The nanobody covers a patch on holo-[acyl-carrier-protein] synthase from Helicobacter where helices present hydrophobic side chains among charged ones, bordered by a loop tyrosine and a strand with accessible backbone. All structures here are modelled, so every effect on binding is a prediction and none is a measurement.

Target sequence: MEIGVDIVSIFRIKKILDKHADAFLKKFLSLEEIALTKYNPQTIAGFWAAKEACSKALGVGIGKHLSFLDIQLTKNHNNAPLITLINNKMEYFEIKNLKVSITHETEFAIAVVIAQ

Starting nanobody: EVQLVESGGGLVQPGRSLTLSCAASGFTFSDTLMGWYRQAPGKQRELVALIIRGVSRYADSVKGRFTISRDNAKNSIYLQMNSLRPEDTALYYCAKVNPNYDVELPSSVDYWGQGTQVTVSS

A model of the two together, with the target as the first chain:
Amino acid sequence: MEIGVDIVSIFRIKKILDKHADAFLKKFLSLEEIALTKYNPQTIAGFWAAKEACSKALGVGIGKHLSFLDIQLTKNHNNAPLITLINNKMEYFEIKNLKVSITHETEFAIAVVIAQ
Amino acid sequence: EVQLVESGGGLVQPGRSLTLSCAASGFTFSDTLMGWYRQAPGKQRELVALIIRGVSRYADSVKGRFTISRDNAKNSIYLQMNSLRPEDTALYYCAKVNPNYDVELPSSVDYWGQGTQVTVSS
């Protein structure tokens, strides 16, 4: 069982979105994930924090072994985030289960990921 | 009531172009995942193109030939189809797509339009 955590400035996300929203979002989110954010800066910051926290829980960081687009976020019926790895990465990292929690306030989004 | 109304289909010769339109109503359009799907005779519906704001994705079979676009002021999406081929012959559907599901599958679609026929024949 491994754990990762990350914190992201919502203000920094807002500034990037004001200039380069679609170019920025498609670098780390699938088109489906972009739609789930509804372009809300708090949600986008939360998704970024979740993917960074996931990379930390897996012990590798975002790079040659794990890209942002290998990590897929969805929402359950209660709008709680669900996280998984695609592109055969669950098998590659030998992960049976991933859990995520995301919270945000006015200034920051925080995400915690547990890998089992 | 969600409504999606396609138009612009027709009979065209191979190599020619058509533009399909879809007028949407009954929901908040600007941040909704929209797409075009098509169904050839005897086949199941397949994804052609998706769009959310300015981000789009295409099926491999149409990349470079088709362009999806949207106009939020008109609550509309469009499909510009260039270099049409006989295998593009199909009923084309506008779709409001649920991003929580596999968008490659028709089961991901919350609401369908009635379809507009495109026939490419010499």

Numbering runs sequentially along each chain, not by an antibody scheme, and all changes are to the binder. Initially, CDR2 lies over target Asp22, Leu31, Ile34 and Tyr39 and forms a salt bridge with target Glu32, while CDR3 reaches from that glutamate to target Lys75. Each round modifies the incumbent, the best design so far.

## Round 1

Arg53 to Asp, Val97 to Ile, Glu104 to Asp and Pro106 to Ala are together predicted to be very harmful. The variant cannot be placed reliably on the target. Of the four, only Arg53 had a steady contact, against target Tyr39. An aspartate there might repel nearby target Asp22, but its effect is not isolated.

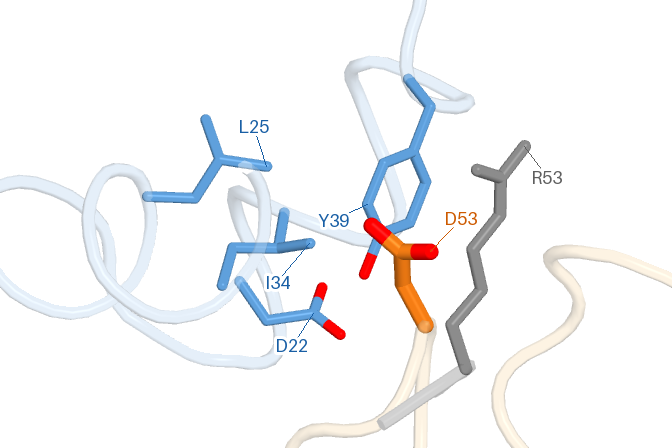
Arg53 to Asp, overlaid on the earlier pose, with the old side chain gray, the new one orange, and target Asp22, Ile34 and Tyr39 blue. Here and below, any dashes link polar atoms that lie close in one sampled model; the text goes by what most predictions agree on, which may be fewer bonds.

## Round 2

With Asp31 to Asn and Arg53 to Asn, predicted affinity increases, and this variant becomes the incumbent. Binder Asn31 rests against target Tyr39, which the aspartate only grazed, and Asn53 adds a hydrogen bond to it. Binder Val55 also reaches target Lys26. Neutral amides seem to suit the tyrosine's ring and hydroxyl, though the two changes share the credit.

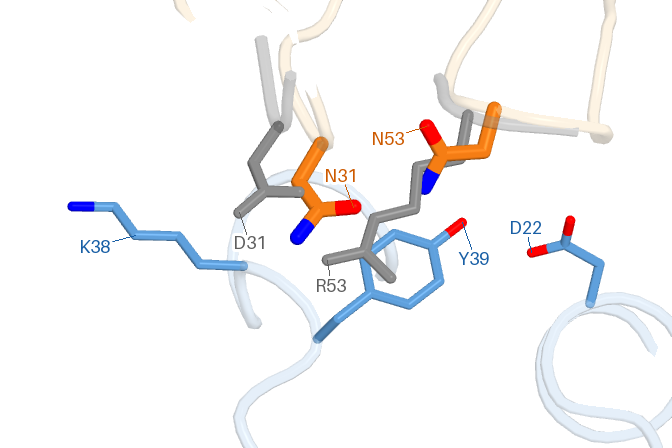
Arg53 to Asn and Asp31 to Asn beside target Asp22, Lys38 and Tyr39.

## Round 3

The combination of Val55 to Leu, Asn100 to Gly, Glu104 to Pro and Pro106 to Ala is predicted to be helpful, and all four carry forward. Leu55 trades target Ile34 for target Leu31. Position 100 gives up its hydrogen bond to target Lys75 and bonds through its backbone to target Thr74.

Pro104 and Ala106 make no lasting contact, yet their neighbours gain some. Binder Asp102 pairs backbones with target Lys75, Tyr101 meets target His77, and Leu105 meets target Gln72. A reshaped CDR3 may fit the strand better.

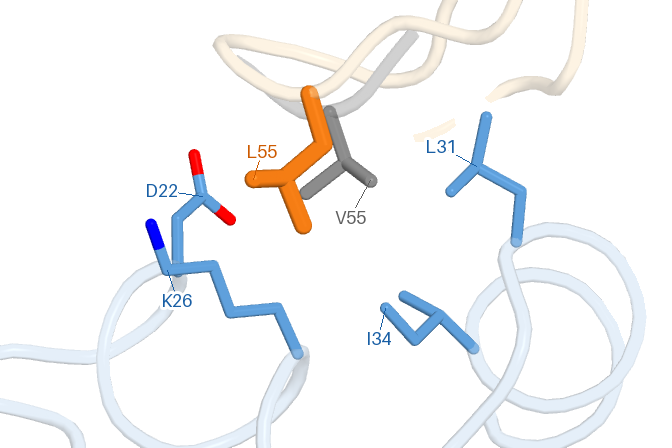
Val55 to Leu among target Asp22, Lys26, Leu31 and Ile34.

## Round 4

Leu105 to Ser alone decreases predicted affinity, so leucine stays. It lies against target Gln72 and Thr84, whereas serine finds no steady partner. The small polar side chain probably cannot cover this strand surface.

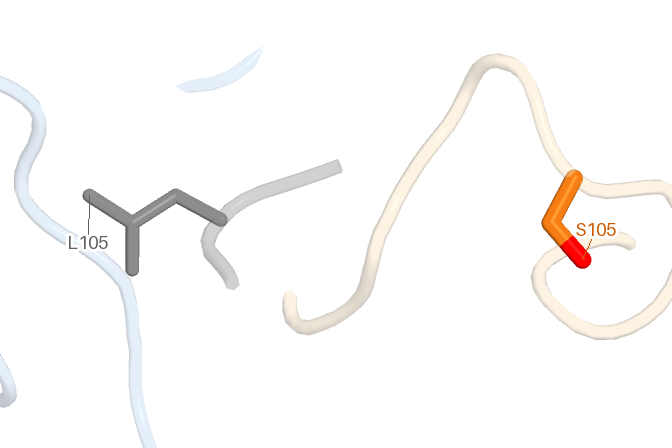
Leu105 to Ser, with the old binder overlaid on the new pose and no target residue near enough to draw.

## Round 5

Leu55 to Asn, Arg57 to Lys, Tyr101 to Phe and Leu105 to Phe sharply decrease predicted affinity. Asn55 adds a hydrogen bond to the backbone of target Asp22, and Lys57 keeps the salt bridge. However, Phe101 loses target His77, Phe105 shifts to target Ile86, and binder Gly100 loses its bond to target Thr74. A loosened CDR3 may be part of the cost.

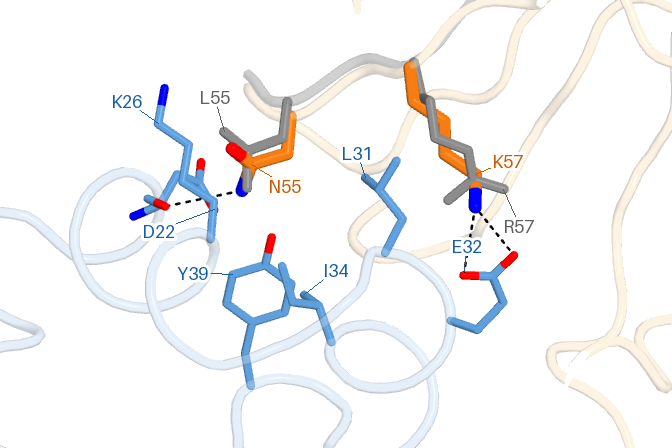
Leu55 to Asn and Arg57 to Lys near target Asp22, Lys26, Leu31 and Glu32.

## Round 6

Ile51 to Phe, Asn53 to Tyr, Pro99 to Arg and Asp102 to Glu are predicted to be strongly harmful as a set. No dependable pose emerges, so the new contacts are unknown. Every replacement is larger, and crowding could disturb the incumbent's fit at target Ala35, Tyr39 or Lys75.

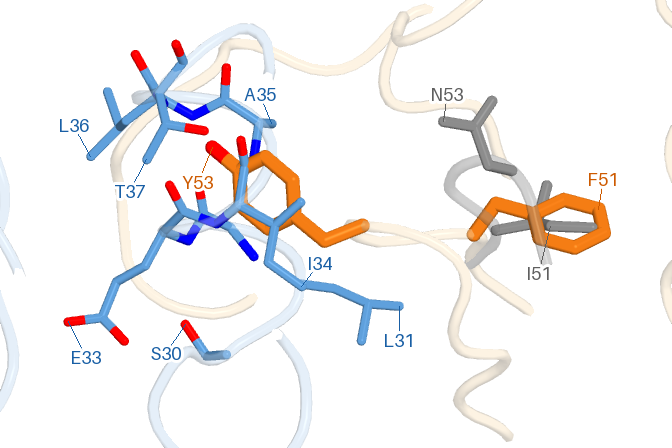
Asn53 to Tyr and Ile51 to Phe, overlaid on the earlier pose, with target Ser30 through Thr37.

## Round 7

After Asn31 to Leu, Leu55 to Ile, Ser56 to Thr and Val103 to Phe, predicted affinity decreases steeply. Ile55 adds target Ile34 and Phe103 reaches target Glu32, but CDR3 loses its backbone bonds to target Thr74 and Lys75 and its contact with target Gln72. The added packing appears a poor exchange for that hold on the strand.

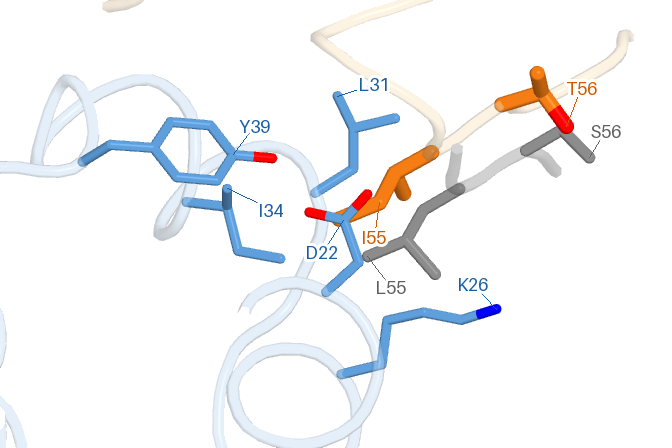
Leu55 to Ile and Ser56 to Thr near target Asp22, Lys26, Leu31 and Ile34.

## Round 8

Asn31 to Leu and Leu55 to Ile, now as a pair, are predicted to be harmful. Both positions keep their partners, but binder Asn53 moves its hydrogen bond from target Tyr39 to target Asp22, and binder Ile52 loses target Ile34. The milder loss suggests that Thr56, Phe103 or both added to the damage in round 7.

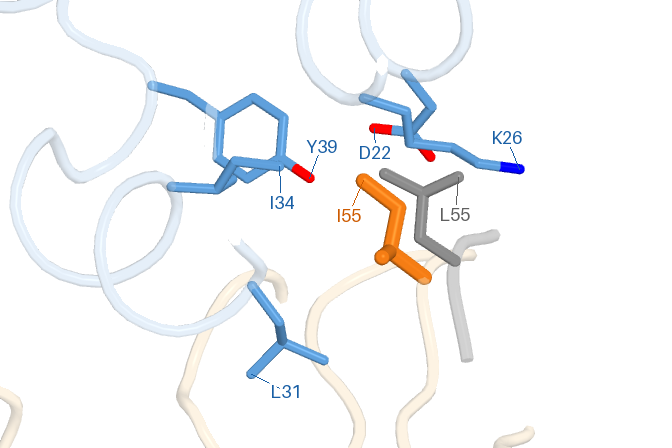
Leu55 to Ile with target Asp22, Lys26, Leu31, Ile34 and Tyr39.

## Round 9

Combining Asn31 to Leu, Asn53 to Val, Leu55 to Ala and Val103 to Lys decreases predicted affinity. Val53 touches target Tyr39 but has no side-chain group to hydrogen-bond with it. Ala55 falls short of target Asp22, and binder Gly54 loses its bond to that aspartate. Lys103 only brushes target Thr74. The weakened CDR2 contacts are a plausible cause.

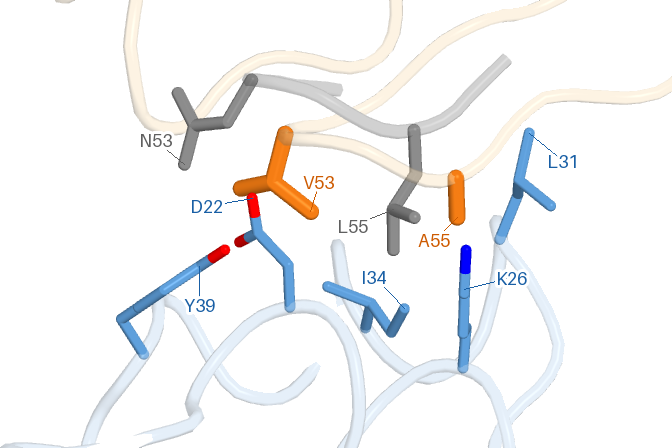
Leu55 to Ala and Asn53 to Val beside target Asp22, Lys26, Leu31 and Tyr39.

## Round 10

Asn31 to Leu, Asn53 to Arg, Leu55 to Phe and Ser56 to Thr are jointly predicted to be harmful. Arg53 forms a salt bridge with target Asp22 while still bonding to target Tyr39, and Phe55 reaches target Ile34. Meanwhile, binder Gly54 loses its bond to that aspartate and binder Ile52 loses that isoleucine. The larger side chains may gain contacts at their neighbours' expense.

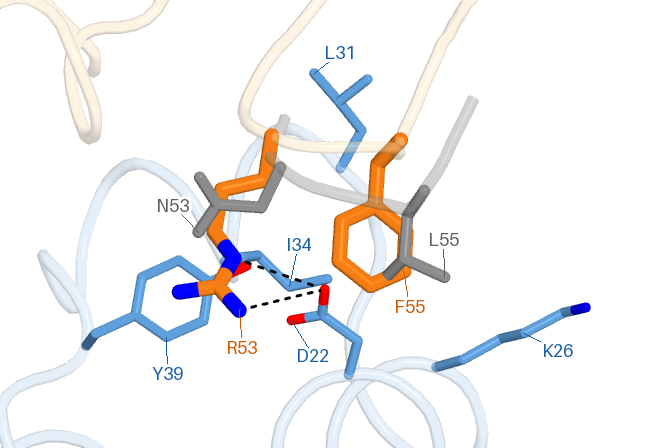
Leu55 to Phe and Asn53 to Arg near target Asp22, Ile34 and Tyr39.

## Round 11

With Ile52 to Val and Leu55 to Phe, predicted affinity decreases. The shorter Val52 keeps target Leu31 and Ala35 but loses target Ile34 and Tyr39. Phe55 picks up target Ile34, and binder Gly54 again loses its backbone bond. Extra bulk at 55 apparently does not replace the reach of Ile52.

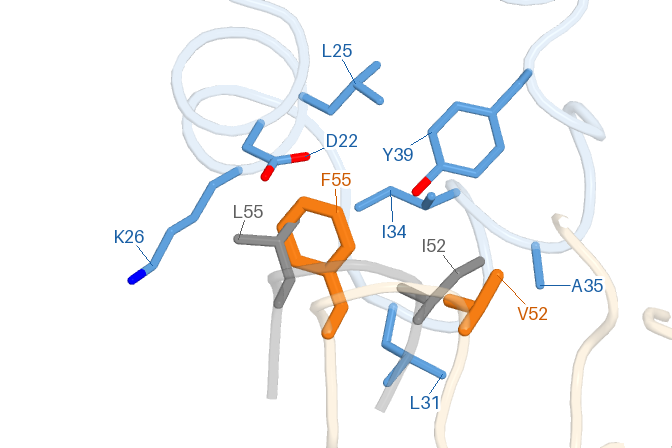
Leu55 to Phe and Ile52 to Val among target Leu31, Ile34, Ala35 and Tyr39.

## Round 12

On its own, Leu55 to Ile is predicted to be harmful. Isoleucine keeps target Asp22 and Leu31 but misses target Lys26 here, and CDR3 loses contacts with target Glu32, Gln72 and Lys75. The two side chains are equal in size, so shape probably matters: branching next to the backbone may shift how the binder sits.

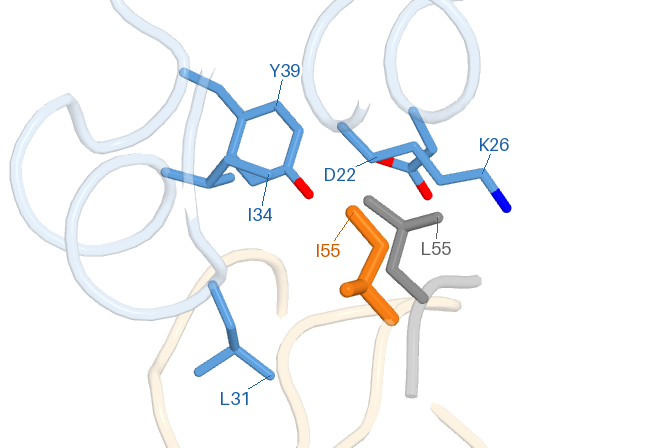
Leu55 to Ile beside target Asp22, Lys26 and Leu31.

## Round 13

Asn31 to Leu with Arg57 to Lys greatly decreases predicted affinity. The salt bridge to target Glu32 survives, but binder Ile52, Asn53 and Leu55 lose their respective links to target Ile34, Tyr39 and Lys26. Leucine at binder position 31 also occurs in milder losses, which casts suspicion on Lys57. It may keep arginine's charge without matching its geometry.

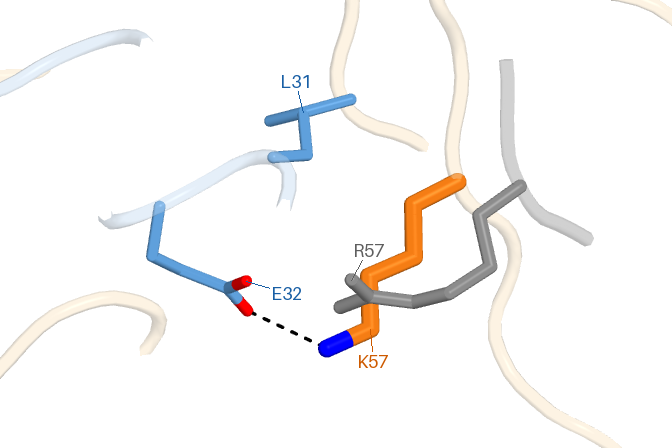
Arg57 to Lys next to target Leu31 and Glu32.

## Round 14

Leu33 to Val, Arg57 to Phe, Tyr101 to Ser and Asp102 to Tyr are predicted to be severely harmful together. The variant has no trustworthy placement. It removes the charge facing target Glu32 and the ring lying along target Lys75 to His77, so helix and strand contacts may fail at once.

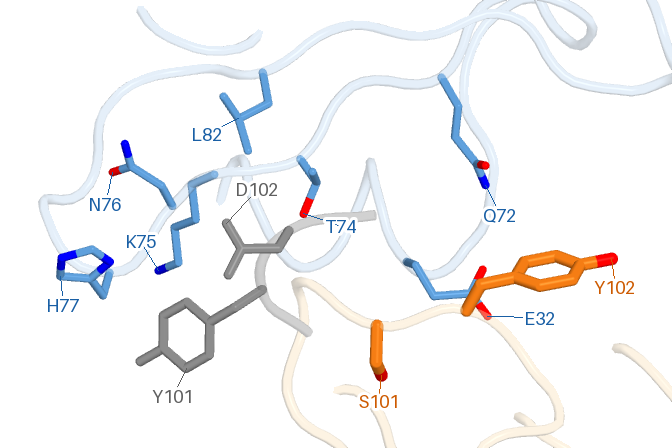
Asp102 to Tyr and Tyr101 to Ser, overlaid on the earlier pose, with target Thr74 through His77 and Leu82.

## Round 15

Following Ile52 to Tyr, Gly54 to His, Asp102 to Gln and Leu105 to Asn, predicted affinity decreases. Tyr52 keeps the isoleucine's partners, and His54 bonds to target Asp22. Gln102, though, loses the backbone pairing with target Lys75, and binder Asn31 and Asn53 lose their links to target Tyr39. Asn105 makes no stable contact, echoing the polar serine of round 4.

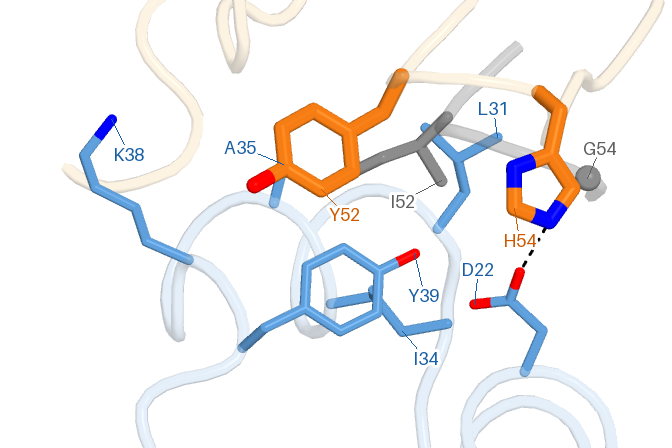
Ile52 to Tyr and Gly54 to His near target Asp22, Leu31, Ile34 and Tyr39.

## Round 16

The single change Pro99 to Arg is predicted to be very harmful. Proline nestles against target Glu32, Ala35 and Leu36. Arginine keeps only the alanine and brings its positive charge near target Lys38, while binder Asp102 loses its backbone pairing. Repulsion and the loss of proline's rigidity are both likely contributors.

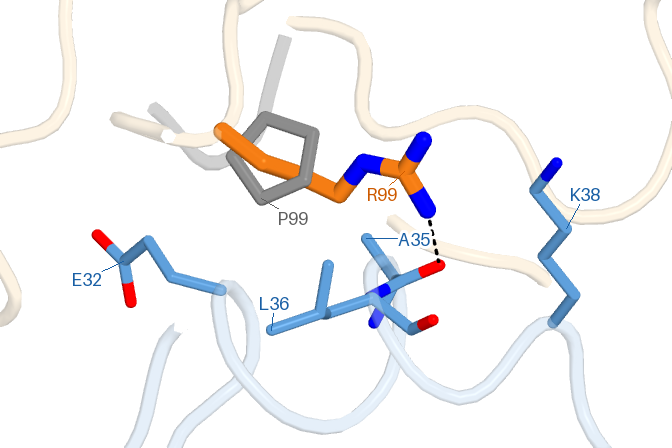
Pro99 to Arg with target Glu32, Ala35, Leu36 and Lys38.

## Round 17

Arg57 to Gln, Gly100 to Thr, Tyr101 to Pro and Leu105 to Val decrease predicted affinity, leaving the round 3 design as the incumbent. Thr100 keeps the backbone bond to target Thr74, and Val105 still touches target Gln72. The likelier costs are Gln57, which loses the salt bridge, and Pro101, which keeps target His77 but loses target Lys75 and Asn76.

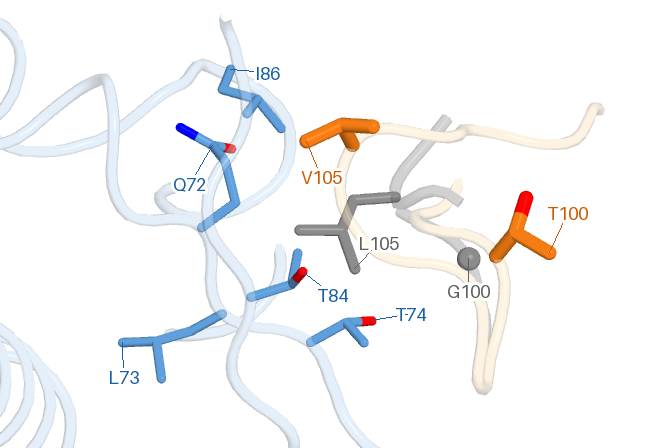
Leu105 to Val and Gly100 to Thr beside target Gln72, Thr74, Thr84 and Ile86.

## Round 18

Val103 to Lys is predicted to be helpful and joins the incumbent. Valine had no steady contact and lysine only skims target Thr74, so direct contacts do not explain the gain. The effect may come through loop shape: the backbone bond to target Thr74 passes from binder Gly100 to Asp102, and binder Pro104 gains target Ile86. In round 9, the accompanying changes probably masked this benefit.

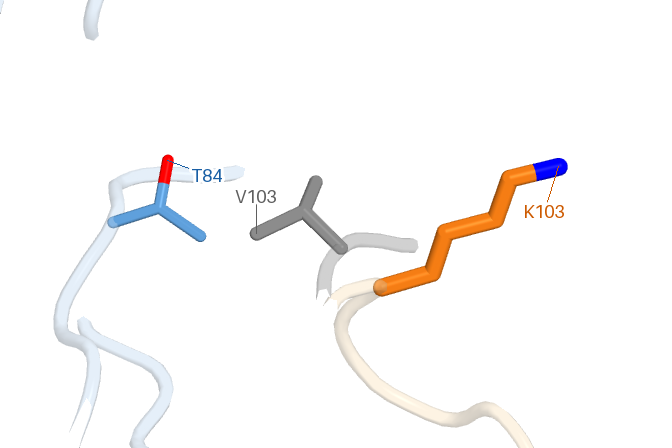
Val103 to Lys with target Thr84.

## What the predictions favor

The best design comes from round 18, with predicted affinity far above the start and a confidently modelled interface. It carries Asp31 to Asn, Arg53 to Asn, Val55 to Leu, Asn100 to Gly, Val103 to Lys, Glu104 to Pro and Pro106 to Ala.

Final nanobody: EVQLVESGGGLVQPGRSLTLSCAASGFTFSNTLMGWYRQAPGKQRELVALIINGLSRYADSVKGRFTISRDNAKNSIYLQMNSLRPEDTALYYCAKVNPGYDKPLASSVDYWGQGTQVTVSS

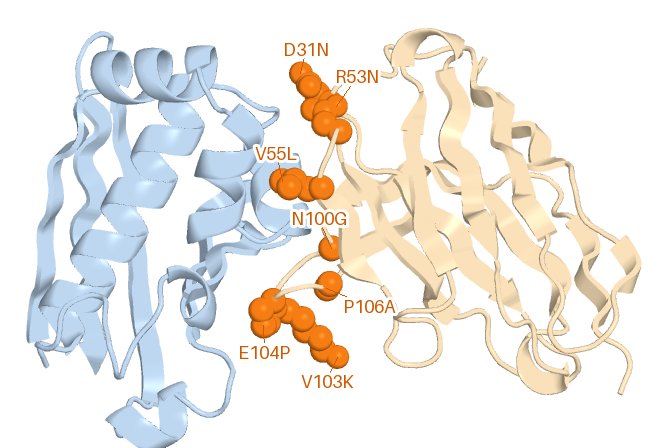
The final complex, with the target pale blue, the binder pale orange and side chains that differ from the start as orange spheres.

Over the helices, the predictions favor closely fitted aliphatic side chains: Ile52 across target Leu31, Ile34 and Ala35, Leu55 against target Leu31 and Lys26, and Leu33 and Pro99 at target Ala35. Around these, they favor Arg57 for target Glu32, Gly54 with its backbone bond to target Asp22, and neutral amides at 31 and 53 for target Tyr39.

Along the strands, they favor a CDR3 that bonds through the Asp102 backbone to target Thr74 and Lys75, lays Tyr101 along target Lys75 to His77, and covers target Gln72 with nonpolar Pro104 and Leu105. Lysine is preferred to valine at 103.

Single changes argue against arginine at binder position 99, isoleucine at 55 and serine at 105. Grouped changes warn, less firmly, against replacing Arg57 even with lysine, and against adding bulk that wins a local contact while displacing backbone hydrogen bonds.